Mutation trials on a minibinder against KdgR

The target is the pectin degradation repressor protein KdgR.

Target sequence: MQRRFQNRSAASEQAADGRSDDSGGHQEAARSLRALLVLDHLARAQHPPTLAQLAQRLDMPKTTLMRLLAAMQRAGFVAATPTENGFVTGPQATSLALATLRASAFTRACRAVLTKLVGTLGETCNLTAPDGDQVVYMERVETSEPLRLFFAVGSHVPMHCTASGKLFLASMNRLERGRVLARLPLTRNTPRTFTDLAKLDAELERLAVRGIGIDNEEFVRGMSAVAVPVRDGEDRVVAAVACHAPTARVMLDDLLRAVPVLQGAAQSLHDVLAAHRPGG

Starting binder sequence: SDEAIRRAFLRVLKAHLMRMMAGFKWLLNLVRRSSKGTAEDYQQVFDNFIEEFRENLRILVELFYGDNDELFDELMDYFEEEFQEFFDNFV

Modelled complex:
């Protein structure tokens, strides 16, 4: 009996028989499963297989497999290993596996807010929080556009050059901000990165007046972002909603015009937090 | 092979743990910073975290290893002890 997600030995035997001249739904269904079979094999392989090894194991012509791998690579499901001339799963495969897990009601509600926000703006949005001297991604919904920034939920980014991080710094009282700034490695990531403490502090004062965070190509060249605060029931900034976009597609002024939409999402996230706050 | 399955499993588990820890720490900090935060509030955050992790660990073990209660129990015992230690040090 053929199984869709077989172990490697069973999959090899079943794949050897798949070249018939079937038309209609059977052929289409078989093509739809090929990307999943590639992912399954890559996830199970002891060493990154080469194109030739994959073609043999999956009983696919090399040219067909090459096109499929290129498409999967563009979508982030596969990555090449330059030194081994082989393939591994990419970050979107990890994201898919995580999506099969049960999400808490809190996580699902946060994701629903971000999904609606991305549907409105067309650009990647995230929910972030401070974690020590860094920013952690708590939730993220990506644009469907090919050119986008890839960061996993639970990963960290710097405070001094991200929209969310600058918002958190700007939201601190002067004494707390001074202590954090003294500890931060102000790494230059782009020509626009603030690396001078006095200039960064002046920028943070301007952002504090505006009540938002702005990253003007300071973290990644060609990318801009705007962030707005999520406040708890005691009016403290506990998180941020941010939208990122490549400057080739979206000007910073366009992101700034989206601030009211971002603020609406931040209010929805405040309501989600209030409904799920600890202590029931 | 078993080694390849183990590597893939650990990669997904690590990514999942990173995501869960971010939320867990965030909620604990909300209690710490709240003027109305209580010991029961900390405990509720911890209990919810443990239950969510337990449910998802079962799904992950089933996905990569099928019905393997022994592996699930061993991993859950290990992680529950580690999470308890983290929690005790936090509060």
């Amino acid at each position: 009996m053929q199984r869709r997600f077989q172990n490697r030995s069973a999959a090899s035997e079943q794949a050897a028989d798949g070249r018939s001249d079937d038309s209609g739904g059977h052929q289409e269904a078989a093509r739809s499963l090929r990307a999943l079979l590639v992912l399954d094999h890559l996830a199970r392989a002891q060493h990154p297989p080469t194109l030739a090894q994959l073609a043999q194991r999956l009983d696919m012509p090399k040219t067909t497999l090459m096109r499929l791998l290129a498409a999967m690579q563009r979508a982030g499901f596969v990555a090449a290993t330059p030194t081994e001339n082989g393939f591994v799963t990419g970050p979107q495969a990890t994201s898919l596996a995580l999506a099969t897990l049960r999400a808490s009601a809190f996580t699902r509600a946060c994701r629903a807010v971000l999904t609606k926000l991305v549907g409105t703006l067309g650009e990647t949005c995230n929910l972030t929080a401070p974690d020590g001297d860094q920013v952690v991604y708590m939730e993220r919904v990506e644009t469907s556009e090919p050119l986008r920034l890839f960061f996993a939920v639970g990963s960290h980014v710097p405070m001094h050059c991200t929209a969310s991080g600058k918002l958190f710094l700007a939201s601190m009282n002067r004494l707390e901000r001074g202590r954090v700034l003294a500890r931060l490695p102000l790494t230059r990531n782009t020509p626009r990165t603030f690396t001078d403490l006095a200039k960064l502090d002046a920028e943070l004062e301007r952002l504090a007046v505006r009540g938002i965070g702005i990253d003007n190509e300071e973290f990644v060249r060609g990318m801009s972002a705007v962030a707005v605060p999520v406040r708890d029931g005691e009016d403290r900034v506990v998180a941020a909603v941010a939208c990122h976009a490549p400057t080739a597609r979206v000007m910073l002024d366009d992101l700034l015009r989206a601030v009211p939409v971002l603020q609406g999402a931040a209010q929805s996230l405040h309501d989600v937090l209030a409904a799920h706050r600890p202590g029931g | 092979s078993d080694e390849a399955i183990r590597r893939a499993f650990l990669r997904v588990l690590k990514a999942h743990l990173m995501r869960m820890m971010a939320g867990f720490k965030w909620l604990l900090n909300l209690v710490r910073r709240s003027s109305k935060g209580t010991a029961e509030d900390y405990q509720q955050v911890f209990d919810n975290f443990i239950e969510e992790f337990r449910e998802n660990l079962r799904i992950l073990v089933e996905l990569f290893y099928g019905d393997n209660d022994e592996l699930f129990d061993e991993l859950m015992d290990y992680f529950e002890e580690e999470f308890q230690e983290f929690f005790d040090n936090f509060v």

Every structure and every change in binding described here comes from computation, not measurement.

1. E3F and S34I change two loop residues of the starting binder, which serves as the template until a variant beats it. Against the template, this variant loses on predicted affinity. Neither design is placed reliably on the target, so there are no contacts to explain the loss. Both mutations replace a polar side chain with a hydrophobic one, and their effects cannot be separated. Neither is kept.

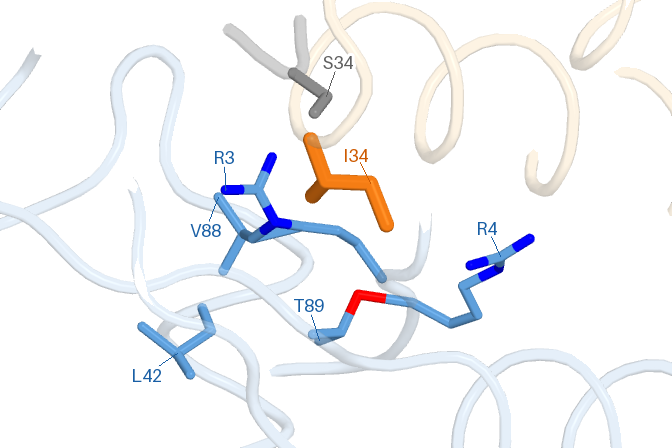
S34I near target R3, R4, L42, V88 and T89, with the old binder laid onto the new pose; the old side chain is gray, the new one orange and the target's residues blue. Here and below, any dashes link polar atoms that lie close in one sampled model; only those that persist from model to model count as bonds in the text.

2. S1D changes the binder's first residue, and A4F adds an aromatic ring early in helix 1. Benchmarked against the template, the variant ranks about equally for predicted binding. The template's placement is uncertain, whereas here binder D1 rests against target T81 and binder F4 against target P82. These contacts bring no clear advantage, and the template stays.

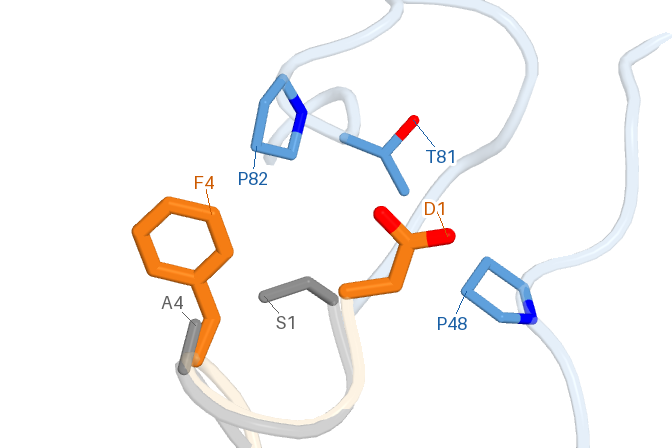
A4F and S1D with target P48, T81 and P82, the old binder overlaid on the new pose.

3. R19M alters binder helix 1. There is reason to expect that it makes binding to the target weaker. Methionine keeps a long, flexible side chain but gives up the positive charge. With no dependable binding position before or after, the cause of the loss is unresolved. The binder keeps R19.

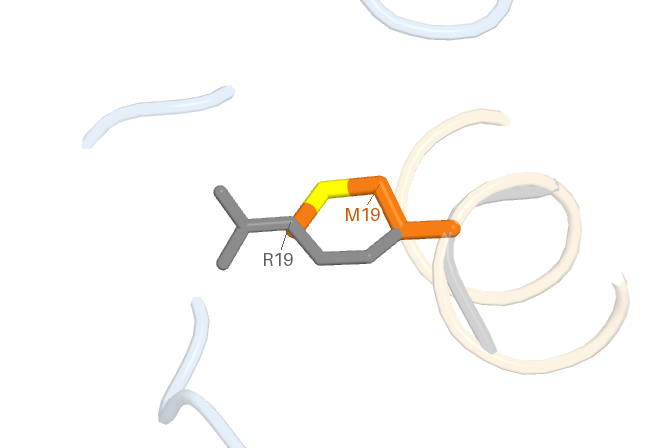
R19M, with the old binder overlaid on the new pose and no target residue near enough to draw.

4. I5R sits near the start of helix 1. From what the model says, it likely enhances binding. Where the I5 design has no settled position, binder R5 lies against target R44 and Q46, and its backbone hydrogen-bonds to the backbone of target A45. A long side chain with a polar tip may suit this polar patch better than isoleucine does. Charge pairing is an unlikely reason, since target R44 is also positive. The variant becomes the template.

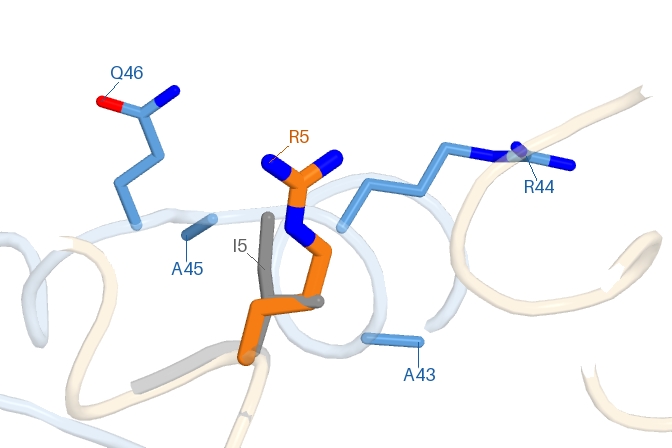
I5R beside target A43, R44, A45 and Q46, the old binder overlaid on the new pose.

5. R19L puts leucine into helix 1. Grafting it onto the template is predicted to loosen the binder's grip on the target greatly. Binder R19 touches target V153 and sits near target R111, so removing a like charge might seem helpful, yet with leucine the binder can no longer be placed with confidence. Both methionine and leucine do worse than arginine here, which suggests that its reach or polar end matters, although the contacts do not show how. The mutation is dropped.

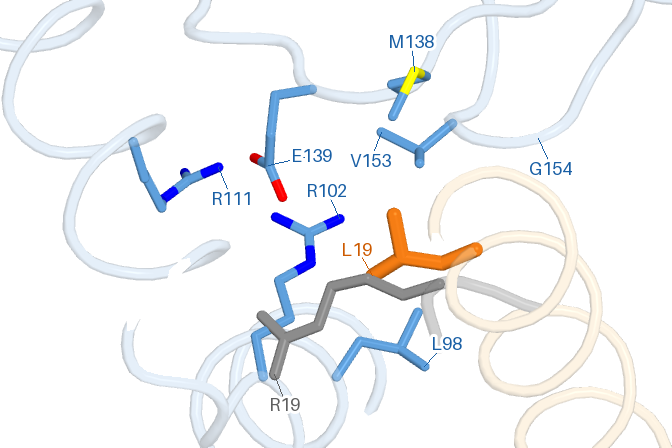
R19L among target L98, R102, R111, M138, E139, V153 and G154.

6. D2E lengthens an acidic side chain in the binder's N-terminal loop. The variant is set against the template, and its computed binding is practically indistinguishable. Binder D2 leans on target Q46, while E2 finds no lasting partner. That contact appears to be worth little, and the template is unchanged.

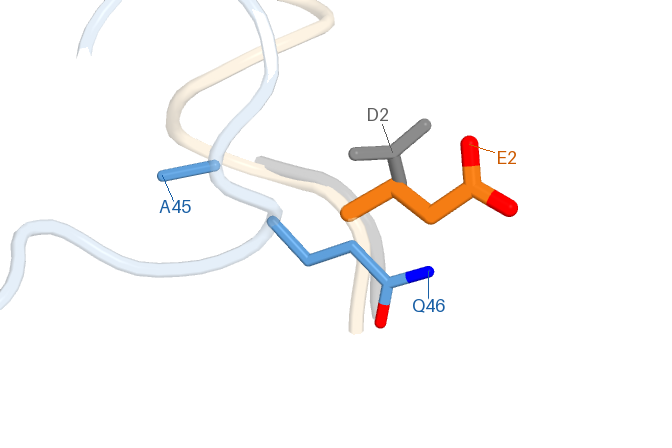
D2E next to target A45 and Q46.

7. G23V adds a branched side chain to helix 1. Against the template, the variant wins on predicted affinity. Binder G23 only grazes target M138, whereas V23 presses against target F106, plausibly filling hydrophobic space that glycine leaves empty. Elsewhere, binder R11 gains a hydrogen bond to target T94 and binder W26 gains contact with target V238, while the salt bridge from binder R7 to target E84 disappears. Some of the benefit may therefore come from adjustments along the helix. G23V is carried forward.

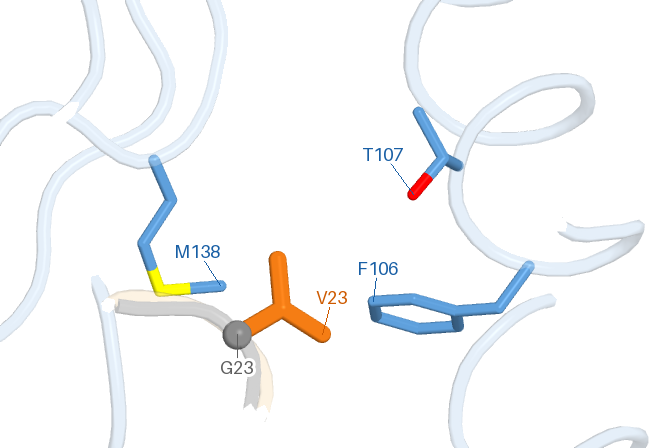
G23V with target F106, T107 and M138.

8. N56W places a large aromatic side chain in helix 2. Benchmarked against the template, the variant ranks far lower for predicted binding. Binder N56 fits against target L101 and R102 and hydrogen-bonds to the backbone of that arginine. With W56, no reliable arrangement of the complex emerges. Tryptophan is probably too bulky for the site and unable to reproduce the geometry of the small amide's bond. The template retains N56.

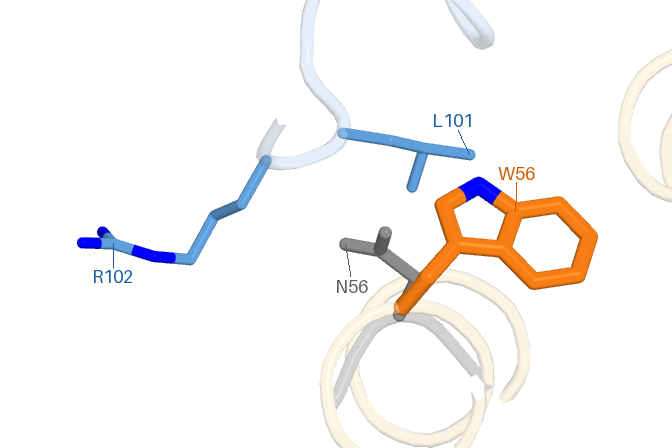
N56W at target L101 and R102, the variant overlaid on the earlier design's pose.

9. V12M in helix 1 is paired with S35A in the loop after it. There is reason to expect that the pair makes binding much weaker. Binder V12 nestles among target T94, A97 and L98, but M12 keeps only A97. Binder S35 hydrogen-bonds to target E234, which A35, lacking the hydroxyl, hardly reaches. The whole binder shifts: its E52 gains packing and a hydrogen bond at target S104, but its A4 leaves target P48 and its R5 leaves target R44 and Q46. Poor fit of the longer methionine, the missing hydroxyl or both could be responsible. Both mutations are discarded.

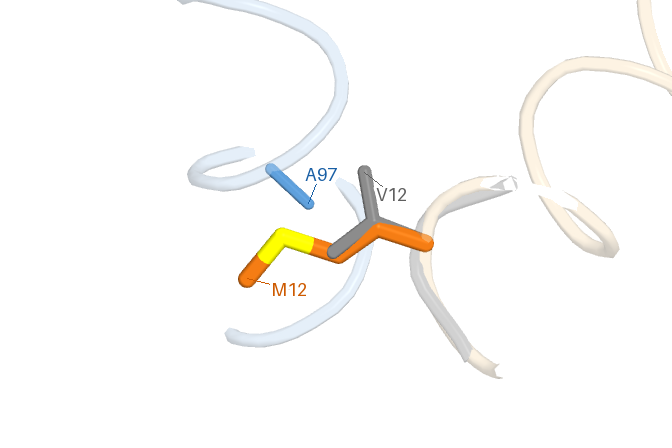
V12M beside target A97, the old binder overlaid on the new pose.

10. N29R adds a positive charge late in helix 1. From what the model says, it likely has little or no effect on binding. Binder N29 has no consistent partner, while R29 forms a salt bridge with target D131 and a hydrogen bond to the backbone of target P130. The cost of shedding water and ordering a flexible arginine may cancel what these bonds offer. The mutation is not adopted.

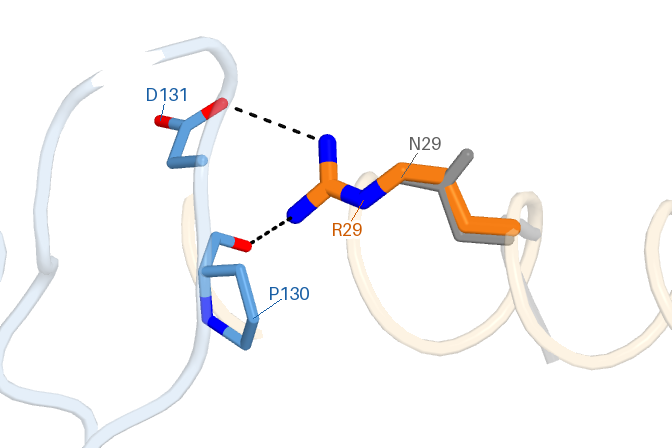
N29R with target P130 and D131.

11. D2S removes a charge from the N-terminal loop, and R7E reverses one in helix 1. Grafting both onto the template improves its modelled grip on the target. In place of the contact between binder D2 and target Q46, the backbone of S2 hydrogen-bonds to target H47 and E84. Binder position 7 makes no persistent contact as either arginine or glutamate, and farther away binder Q44 comes to rest on target P278. The new hydrogen bonds are a plausible cause, but an indirect effect of the charge reversal cannot be excluded. Both mutations enter the template.

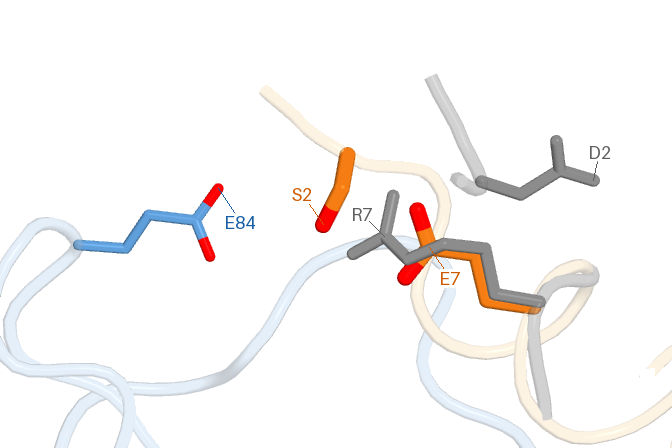
D2S and R7E with target E84, the old binder overlaid on the new pose.

12. W26F in helix 1 comes with L63M in helix 2. The variant is set against the template, and its predicted binding is superior. Binder F26 keeps tryptophan's hydrophobic partners, target F106, A129, M138, V238, A239 and L273, but cannot make its hydrogen bond to the V238 backbone. Binder L30 also loses touch with target L273. At binder position 63, a backbone hydrogen bond to target R44 gives way to methionine packing against target A97. The smaller ring may fit more comfortably, or the methionine contact may supply the gain; this variant cannot tell them apart. Both are carried forward.

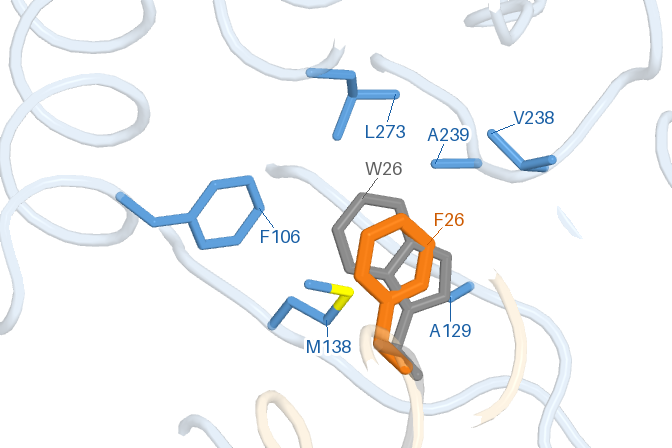
W26F among target F106, A129, M138, V238, A239 and L273.

13. G66Q adds a polar side chain to the loop after helix 2. Against the template, the variant roughly ties on predicted affinity. Binder G66 just brushes target R44, and Q66 lies more fully against it. The added contact may be too peripheral to matter, or may be offset by losing glycine's backbone freedom. The template keeps G66.

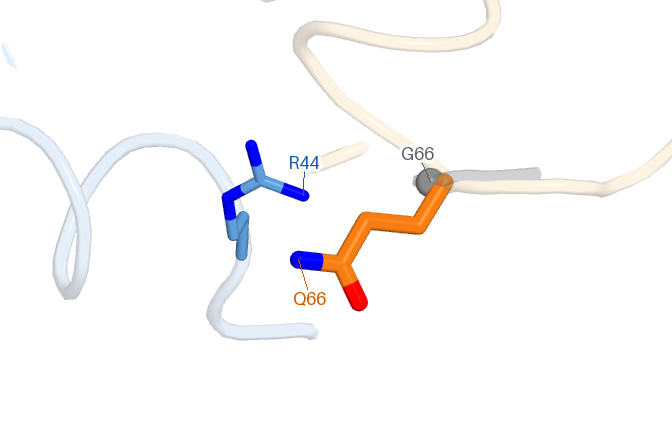
G66Q beside target R44.

14. F26Y adds a hydroxyl to the ring in helix 1, and E55D shortens an acidic side chain in helix 2. Benchmarked against the template, the variant ranks far lower for computed binding. Binder Y26 still meets target F106, A129, M138 and L273 but loses V238 and A239. Binder E55 only skims target R102, and D55 has no stable contact. Binder S35 loses its backbone hydrogen bond to target E234, and binder D41 lets go of target P278 and G279. A hydroxyl poorly accommodated in a hydrophobic pocket is a reasonable explanation, though E55D may contribute. Neither mutation is kept.

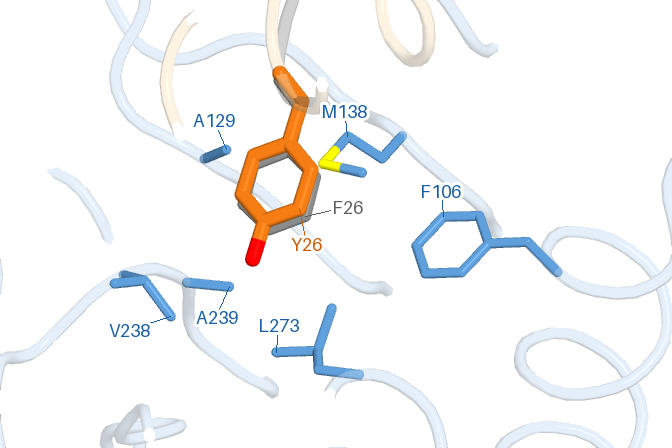
F26Y among target F106, A129, M138, V238, A239 and L273.

The best design overall is variant 12, which carries D2S, I5R, R7E, G23V, W26F and L63M. It is predicted to bind far better than the starting design, and its interface is modelled with confidence.

Final binder sequence: SSEARREAFLRVLKAHLMRMMAVFKFLLNLVRRSSKGTAEDYQQVFDNFIEEFRENLRILVEMFYGDNDELFDELMDYFEEEFQEFFDNFV

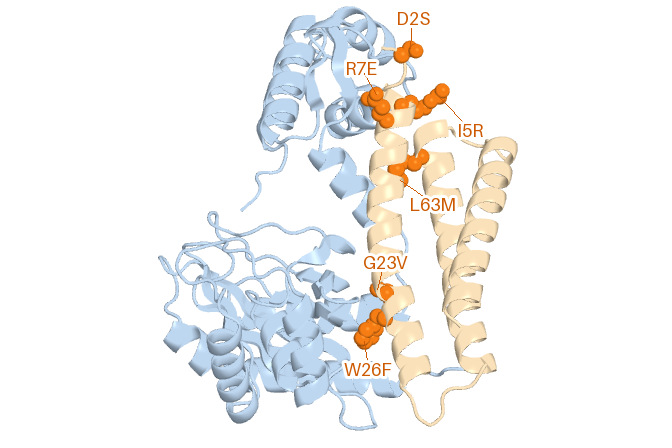
The whole final complex, with the target pale blue, the binder pale orange and the side chains that differ from the start as orange spheres.

Against KdgR, the predictions favor a helix 1 with closely fitted hydrophobic side chains. Binder F26 occupies the pocket formed by target F106, A129, M138, V238, A239 and L273, and valine does better than glycine at nearby binder position 23. A second patch, target T94, A97, L98 and L101, is covered by binder V12, A15 and H16, together with I59, L60 and M63 from helix 2.

Around these patches, the predictions favor polar residues: binder R5 against target R44 and Q46, a compact N56 bonding to the backbone of target R102, and arginine at binder position 19 despite the like charge nearby. The best design also links binder K25 to target D131, binder S35 to target E234, and binder D41 to target P278 and G279.

On the binder, the predictions argue against methionine or leucine at 19 and tryptophan at 56, and against three pairs tested only together: V12M with S35A, F26Y with E55D, and E3F with S34I. Extra contacts from binder positions 29 and 66 bring no clear predicted benefit, so preserving the fit of the existing interface appears to matter more than adding contacts around it.